# Tuning a nanobody against an MgtE intracellular domain protein

The target is the magnesium transporter MgtE intracellular domain-containing protein from the Parcubacteria group.

Target sequence: MSKQILADLIKEKLGIADLSVEEQEKILLRLEEQILRRATLDILESLPAGEKAELEAIISASDDETIVRFLREKLGVNLDEVMTKTANEHLADLTNSD

Starting nanobody (numbered sequentially, not by an antibody scheme): QVQLVETGGGLVQAGGSLRLSCVASGGISDNYSMGWFRQAPGKERDFVAGIALSSGSTYYQDSVKGRFTISRDNAKNTVYLQMNSLKPEDTAVYYCKAKRSLFPLDGSNPAVWGRGTLVTVSS

This is the structural model for those sequences.
């Protein structure tokens, strides 16, 4: 999921189009950071301890291309699915009064 | 925008110690990984040590394990590299790196680098 697709999803789900551009940008910055953090933690906590440590080492030492290849090929992680699921869950949590 | 400033480089005799500091400004959060890389003359920039800010987990290149220690001070958004038992082979420009830990992975999450600090270890 690209940054623009995530931003569009946030704007749609929260209905913030009537706010000023400055206000929309502040909301997007905060929510994008929260969703990205949640997705990172969800992946790490879904892994056995050995694979978690290996992924953290790769993240520390490598560029995005190497990290994506490692996730897809070695760990079998579907990045778009994780991002879509995490974004929808996070936004639902913010709007769910039940 | 995140900005990084390294300090602590200099000239030291083999066997000596230095402590490098990297001060981050502009919105570092615990969703970042920080670390140190080095570049010797004529070589590519190599990983030295990293720390995941969320977990505090640390990672080291084999050649520096036991001699170098990465640590952090979250109150000041500062990461340190304690370098002990320095060897002439450790001579390099040392760069601090910060990057949002994992996402996004679409090329819009580039690493941020400092300008570097020179470490020279004389025999």
């Amino acid at each position: 999921m690209s940054k623009q697709i995530l931003a569009d999803l946030i704007k749609e789900k929260l209905g913030i189009a009537d706010l000023s551009v400055e206000e929309q940008e502040k909301i997007l910055l905060r929510l994008e950071e929260q969703i990205l953090r949640r997705a990172t933690l969800d992946i790490l906590e879904s892994l056995p301890a050995g694979e978690k440590a290996e992924l953290e080492a790769i993240i520390s030492a490598s560029d995005d291309e190497t990290i994506v290849r490692f996730l897809r090929e070695k760990l079998g992680v579907n990045l778009d699915e994780v991002m879509t699921k995490t974004a929808n869950e996070h936004l639902a949590d913010l709007t769910n009064s039940d | 925008q995140v900005q990084l400033v390294e300090t602590g480089g200099g000239l030291v005799q083999a066997g000596g110690s230095l402590r490098l500091s990297c001060v981050a400004s502009g919105g570092i959060s615990d969703n970042y990984s920080m670390g140190w890389f080095r570049q010797a003359p004529g070589k590519e920039r190599d990983f030295v040590a990293g720390i995941a800010l969320s977990s505090g987990s640390t990672y080291y290149q084999d050649s520096v394990k036991g001699r170098f220690t990465i640590s952090r001070d979250n109150a000041k958004n500062t990461v340190y590299l304690q370098m002990n038992s320095l060897k002439p082979e450790d001579t390099a420009v040392y760069y601090c790196k910060a990057k949002r830990s994992l996402f996004p992975l679409d090329g819009s999450n580039p690493a941020v680098w400092g300008r570097g600090t020179l470490v020279t270890v004389s025999s």

Nothing here was measured in a lab; every structure and effect is a computer prediction.

## Mutant 1: S33A and P110S

Predicted affinity is higher than for the starting nanobody, so this becomes the running best. In CDR1, Ala33 lightly touches target Ile59 and Ser60, where serine only grazed Ser60. In CDR3, Pro110 had no steady contact, whereas Ser110 hydrogen-bonds to target Asp64.

The binder also gains a hydrogen bond from Lys97 to the backbone of target Ser62, while its Phe103 and Leu105 lose some packing. Either change could be responsible for the improvement.

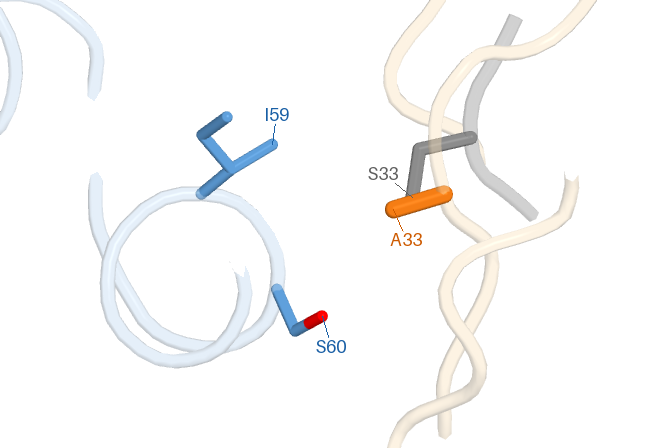
S33A beside target Ile59 and Ser60, with the old side chain gray, the new one orange and target residues blue. In every panel, a dashed line is a polar contact in that particular model; a bond that most other predictions lack is treated as absent in the text.

## Mutant 2: D106S

Predicted affinity is about the same, and the running best stays. Asp106 in CDR3 rested against target Ser2; serine instead makes a backbone-to-backbone hydrogen bond with target Lys3. That bond needs no particular side chain, which may be why the swap is tolerated.

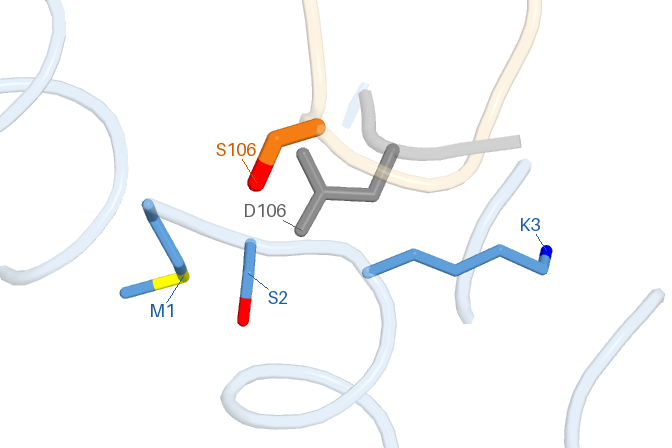
D106S with target Met1, Ser2 and Lys3.

## Mutant 3: K97L, S108Q and S110K

These CDR3 changes give much lower predicted affinity and are dropped. Lys97 had bonded to the target's Ser62 backbone, Ser110 to target Asp64, and Ser108 had brushed target Lys3. The mutant has no reliable modelled placement. Disturbing two hydrogen bonds could explain that, but this mutant cannot separate the three changes.

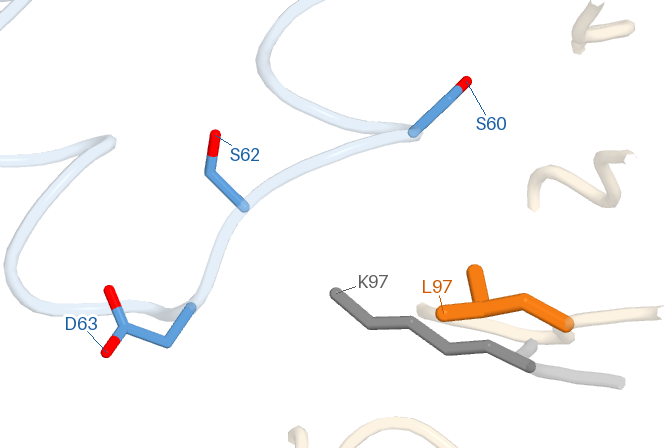
K97L with target Ser60, Ser62 and Asp63.

## Mutant 4: Y32R, F103V and S108Y

Predicted affinity is lower, so the running best is unchanged. Tyr32 in CDR1 lay against target Thr40, and Phe103 in CDR3 against target Leu36, Ala39, Leu79 and Met83. The binder's Ser108 hardly contributed a contact.

The new complex is too uncertain to inspect. Valine probably covers less of that hydrophobic patch, although the arginine or the bulky tyrosine could also hurt.

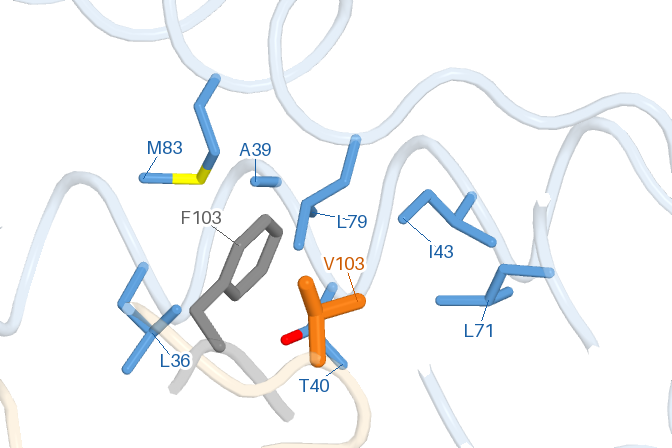
F103V among target Leu36, Ala39, Thr40, Ile43, Leu71, Leu79 and Met83.

## Mutant 5: D30Y

This leaves predicted affinity essentially level and is not kept. Asp30 in CDR1 only skims target Arg37 in the running best, while tyrosine lies against it. A ring is a reasonable partner for arginine, but the extra contact may merely offset the lost charge attraction.

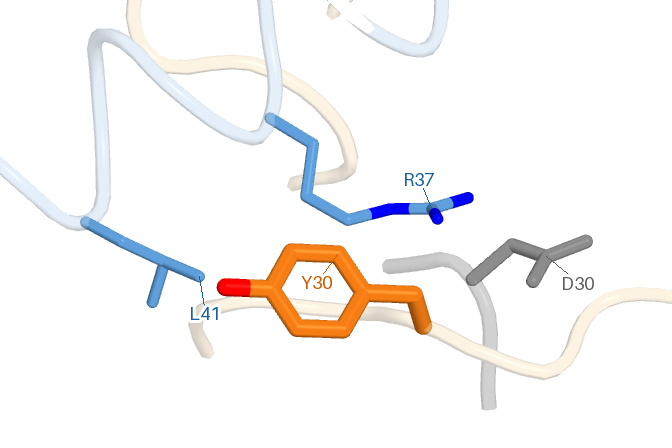
D30Y near target Arg37 and Leu41.

## Mutant 6: L102K

Predicted affinity is far lower, and leucine stays. Leu102 in CDR3 sits against target Thr40 and Ile59, whereas the lysine mutant cannot be positioned with confidence. The likely cost is moving a charge out of water and into a largely nonpolar site.

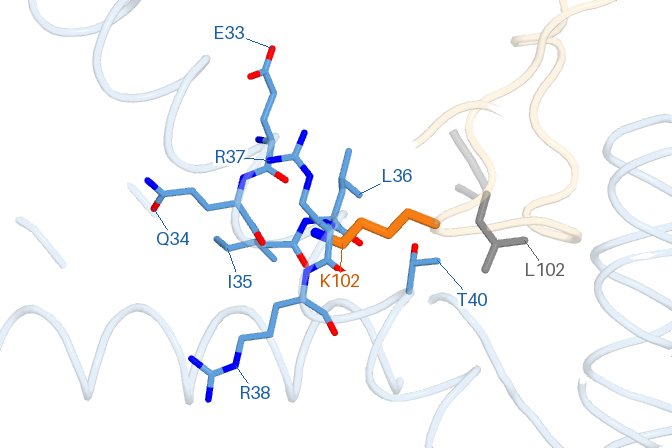
L102K laid onto the earlier design's pose, with target Glu33, Leu36, Arg37, Thr40 and neighbors.

## Mutant 7: F103E

The result is much lower predicted affinity, so the change is discarded. The binder's Phe103 covers target Leu36, Ala39, Leu79 and Met83, none of which can compensate a carboxylate. With glutamate, no dependable complex emerges. Together with the valine in mutant 4, this suggests a need for a large hydrophobic side chain.

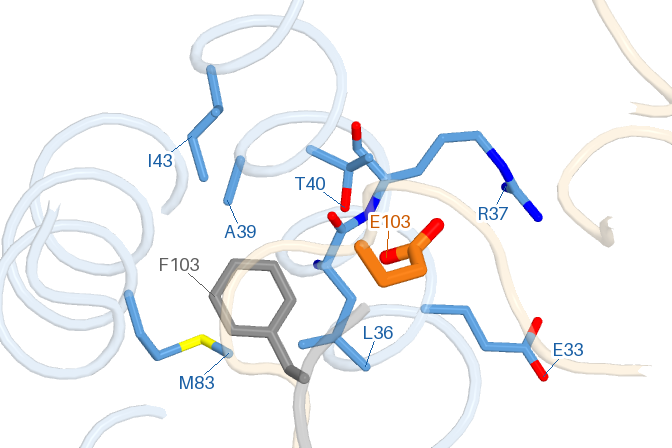
F103E laid onto the earlier design's pose, with target Leu36, Ala39, Ile43, Met83 and neighbors.

## Mutant 8: K97L

On its own, this change gives far lower predicted affinity and is rejected. Leucine cannot donate the hydrogen bond that the binder's Lys97 makes to the backbone of Ser62, in a target loop, and the modelled placement becomes uncertain. Losing the lysine is therefore enough to account for mutant 3, though the other changes there are not cleared.

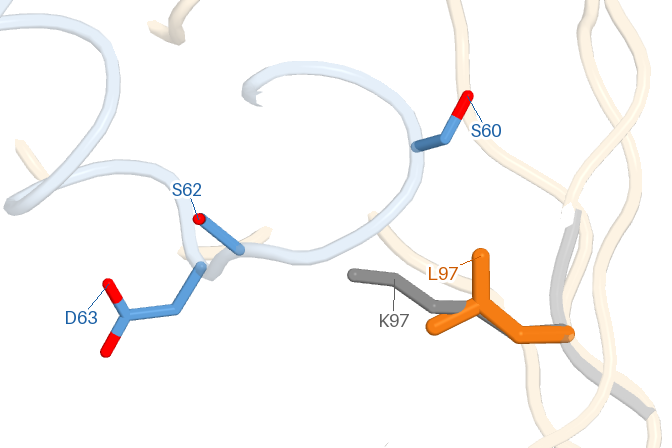
K97L laid onto the earlier design's pose, with target Ser60, Ser62 and Asp63.

## Mutant 9: S55N

Predicted affinity is lower, and the running best holds. Both serine and asparagine at this CDR2 position hydrogen-bond to target Glu56, and the binder's Tyr32 even picks up target Leu44. The contacts do not explain the decline.

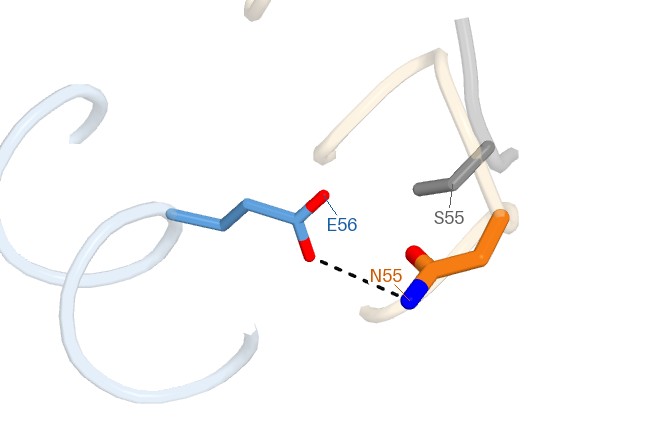
S55N beside target Glu56.

## Mutant 10: S54D, F103V and D106E

This combination has much lower predicted affinity and is set aside. Previously, the binder's Ser54 grazed target Glu56, Phe103 covered the hydrophobic patch, and Asp106 touched target Ser2. No trustworthy arrangement is found for the mutant. Aspartate may repel Glu56, and valine again removes the ring, but neither effect is isolated.

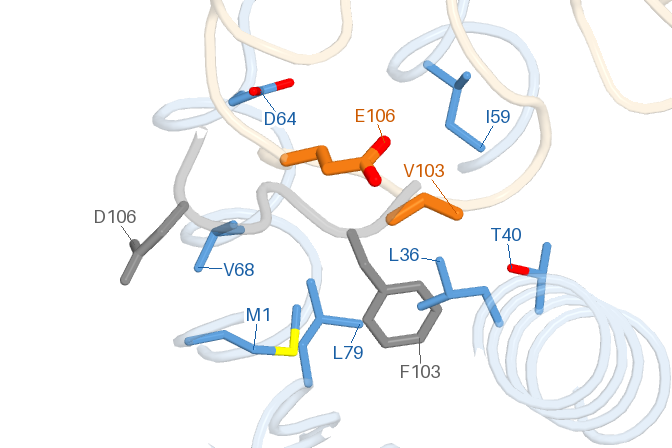
F103V and D106E laid onto the earlier design's pose, with target Met1, Leu36, Val68, Leu79 and neighbors.

## Mutant 11: I28N, Y32F and L105G

Predicted affinity is higher, and all three changes enter the running best. In CDR1, Asn28 brushes target Glu33 and Arg37, where isoleucine had no steady contact. Phe32 spreads over target Arg37, Thr40, Leu41 and Leu44, where tyrosine reached only Thr40. Losing the hydroxyl plausibly suits this leucine-rich helix face.

In CDR3, Gly105 gives up leucine's contacts with target Met1, Lys3 and Leu36 but makes a backbone hydrogen bond to target Asp64. The binder's Leu102 adds a backbone bond to target Thr40 and packing with Ile43. Glycine may let the loop settle differently, but the credit belongs to the set.

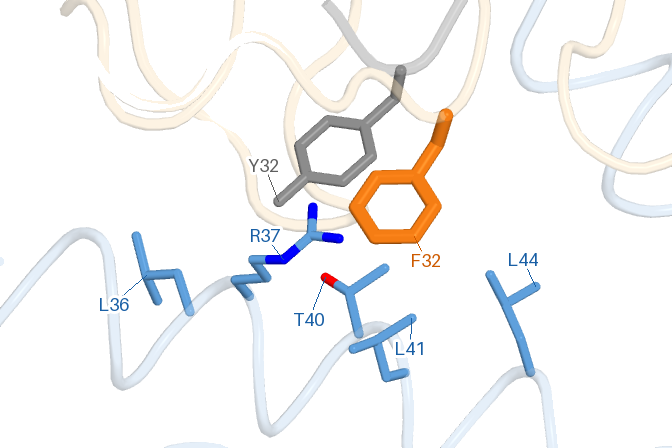
Y32F with target Leu36, Arg37, Thr40, Leu41 and Leu44.

## Mutant 12: N109R

Arginine gives higher predicted affinity, making this the running best. Asn109 in CDR3 made only glancing contact with target Leu29, Glu32, Glu33 and Leu36. The longer Arg109 forms a salt bridge with target Glu32 and lies against it and Lys3. That pairing appears to outweigh the nearby positive charge of Lys3.

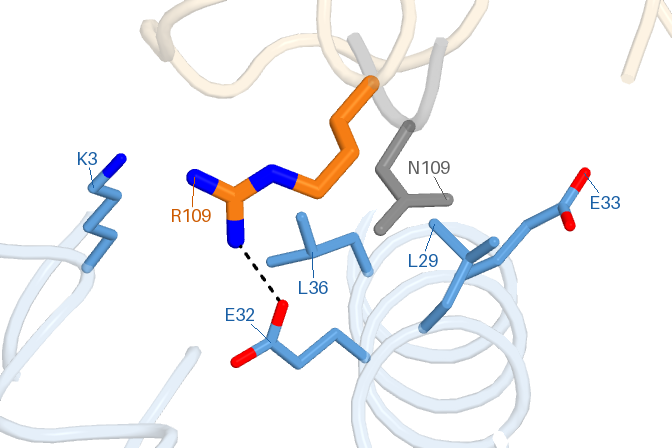
N109R with target Lys3, Leu29, Glu32, Glu33 and Leu36.

## Mutant 13: G50P

Predicted affinity is far lower, so glycine is retained. Gly50 in CDR2 scarcely touches target Ser60. Proline presses against Ser60 and Ala61, while the binder's Tyr59 loses contact with target Glu56. Proline restricts the backbone and removes its NH, so the added contact probably comes with strain or crowding.

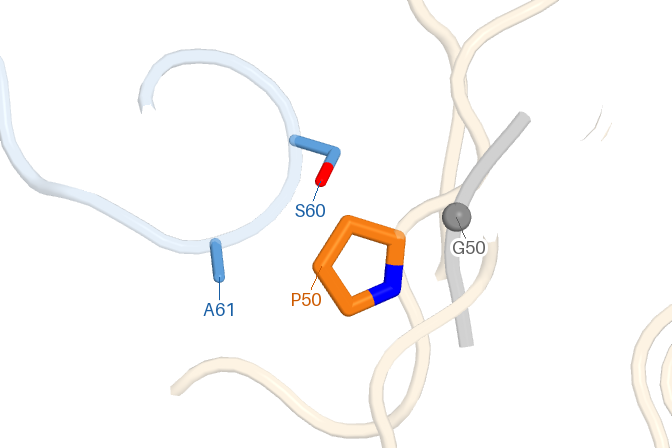
G50P beside target Ser60 and Ala61.

## Mutant 14: D30K and S101R

The pair gives much lower predicted affinity and is not carried forward. By now Asp30 in CDR1 forms a salt bridge with target Arg37, and Ser101 in CDR3 rests on target Leu36. The mutant's placement is unresolved. Lysine would turn attraction into repulsion, and arginine may be too large for the serine's spot; either could do the damage.

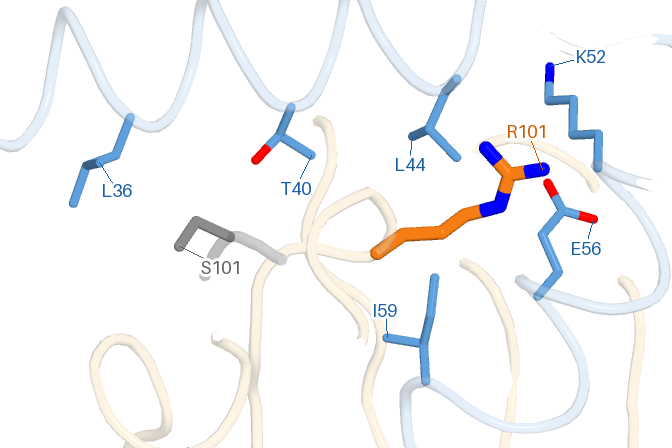
S101R laid onto the earlier design's pose, with target Leu36, Thr40, Ile59 and neighbors.

## Mutant 15: Y59E

Higher predicted affinity makes this the running best. Tyr59 in CDR2 lay against target Glu56 and Ala57, and glutamate keeps only Ala57. The binder's Arg109 shifts its packing from target Glu32 to Leu36. These contacts offer no clear reason for the gain, especially with a new negative charge near target Glu56.

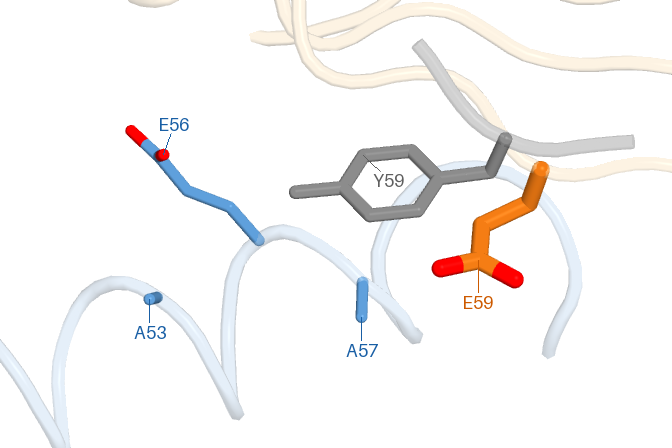
Y59E with target Ala53, Glu56 and Ala57.

## Mutant 16: A33T and S55N

Predicted affinity is much lower, and neither change is kept. The binder's Thr33 contacts target Ile59 and Ser60 as alanine did, and Asn55 still bonds to target Glu56. The losses lie elsewhere: binder Phe32 leaves target Arg37, Gly105 loses its bond to Asp64, and Arg109 leaves Leu36.

The larger side chains may nudge the binder out of place. S55N was already unfavorable alone, so threonine's share is uncertain.

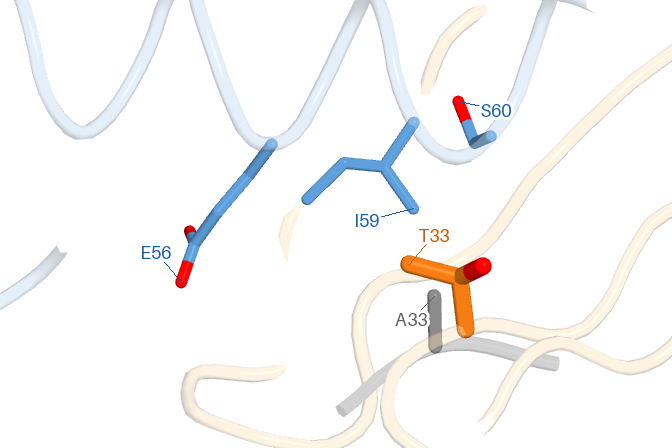
A33T with target Glu56, Ile59 and Ser60.

## Mutant 17: L53F

Predicted affinity is higher, and the change is kept. Neither leucine nor phenylalanine at this CDR2 position steadily contacts the target. However, the binder's Ser54 gains a hydrogen bond to target Lys52, and Lys97 regains its bond to the target's Ser62 backbone. The effect is presumably indirect, perhaps through the shape of CDR2.

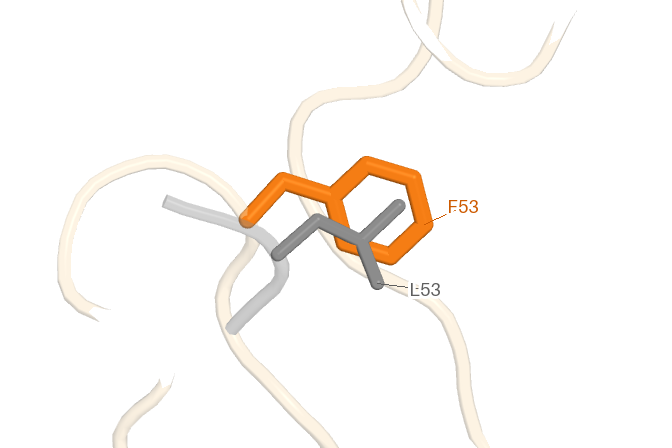
L53F, with no target residue close enough to be drawn.

## What this target wants from a binder

Mutant 17 is the best design overall, with a confidently modelled interface and far higher predicted affinity than the start. It carries I28N, Y32F, S33A, L53F, Y59E, L105G, N109R and P110S.

Final nanobody: QVQLVETGGGLVQAGGSLRLSCVASGGNSDNFAMGWFRQAPGKERDFVAGIAFSSGSTEYQDSVKGRFTISRDNAKNTVYLQMNSLKPEDTAVYYCKAKRSLFPGDGSRSAVWGRGTLVTVSS

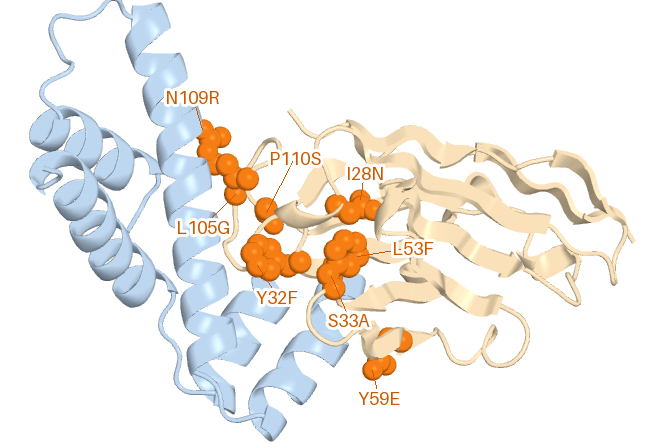
The final complex, with the target pale blue, the binder pale orange and side chains that differ from the start as orange spheres.

The predictions favor a hydrophobic core against the target's helices. Binder position 103 suits a large nonpolar ring over target Leu36, Ala39, Leu79 and Met83. Position 102 suits leucine against target Thr40, Ile43, Leu55 and Ile59. Phe32 extends the coverage to target Leu41 and Leu44, though it was never tested alone.

Around that core, they favor matched polar partners, most clearly binder Lys97 for the target's Ser62 backbone and Arg109 for target Glu32. The final model also pairs binder Arg100 with target Glu33 and binder Asp106 with target Lys3, while binder Lys99, Gly105 and Ser110 converge on target Asp64.

Small residues are favored at binder positions 50 and 55, and possibly 33. Glu59 and Phe53 also help the binder in the predictions, for less obvious reasons.

The predictions argue against charges at binder positions 102 and 103, leucine at 97 and proline at 50. Reversing the charge of binder Asp30 beside target Arg37 is also suspect. Extra contact alone is a poor guide, since Tyr30 and Pro50 both add some without raising predicted affinity.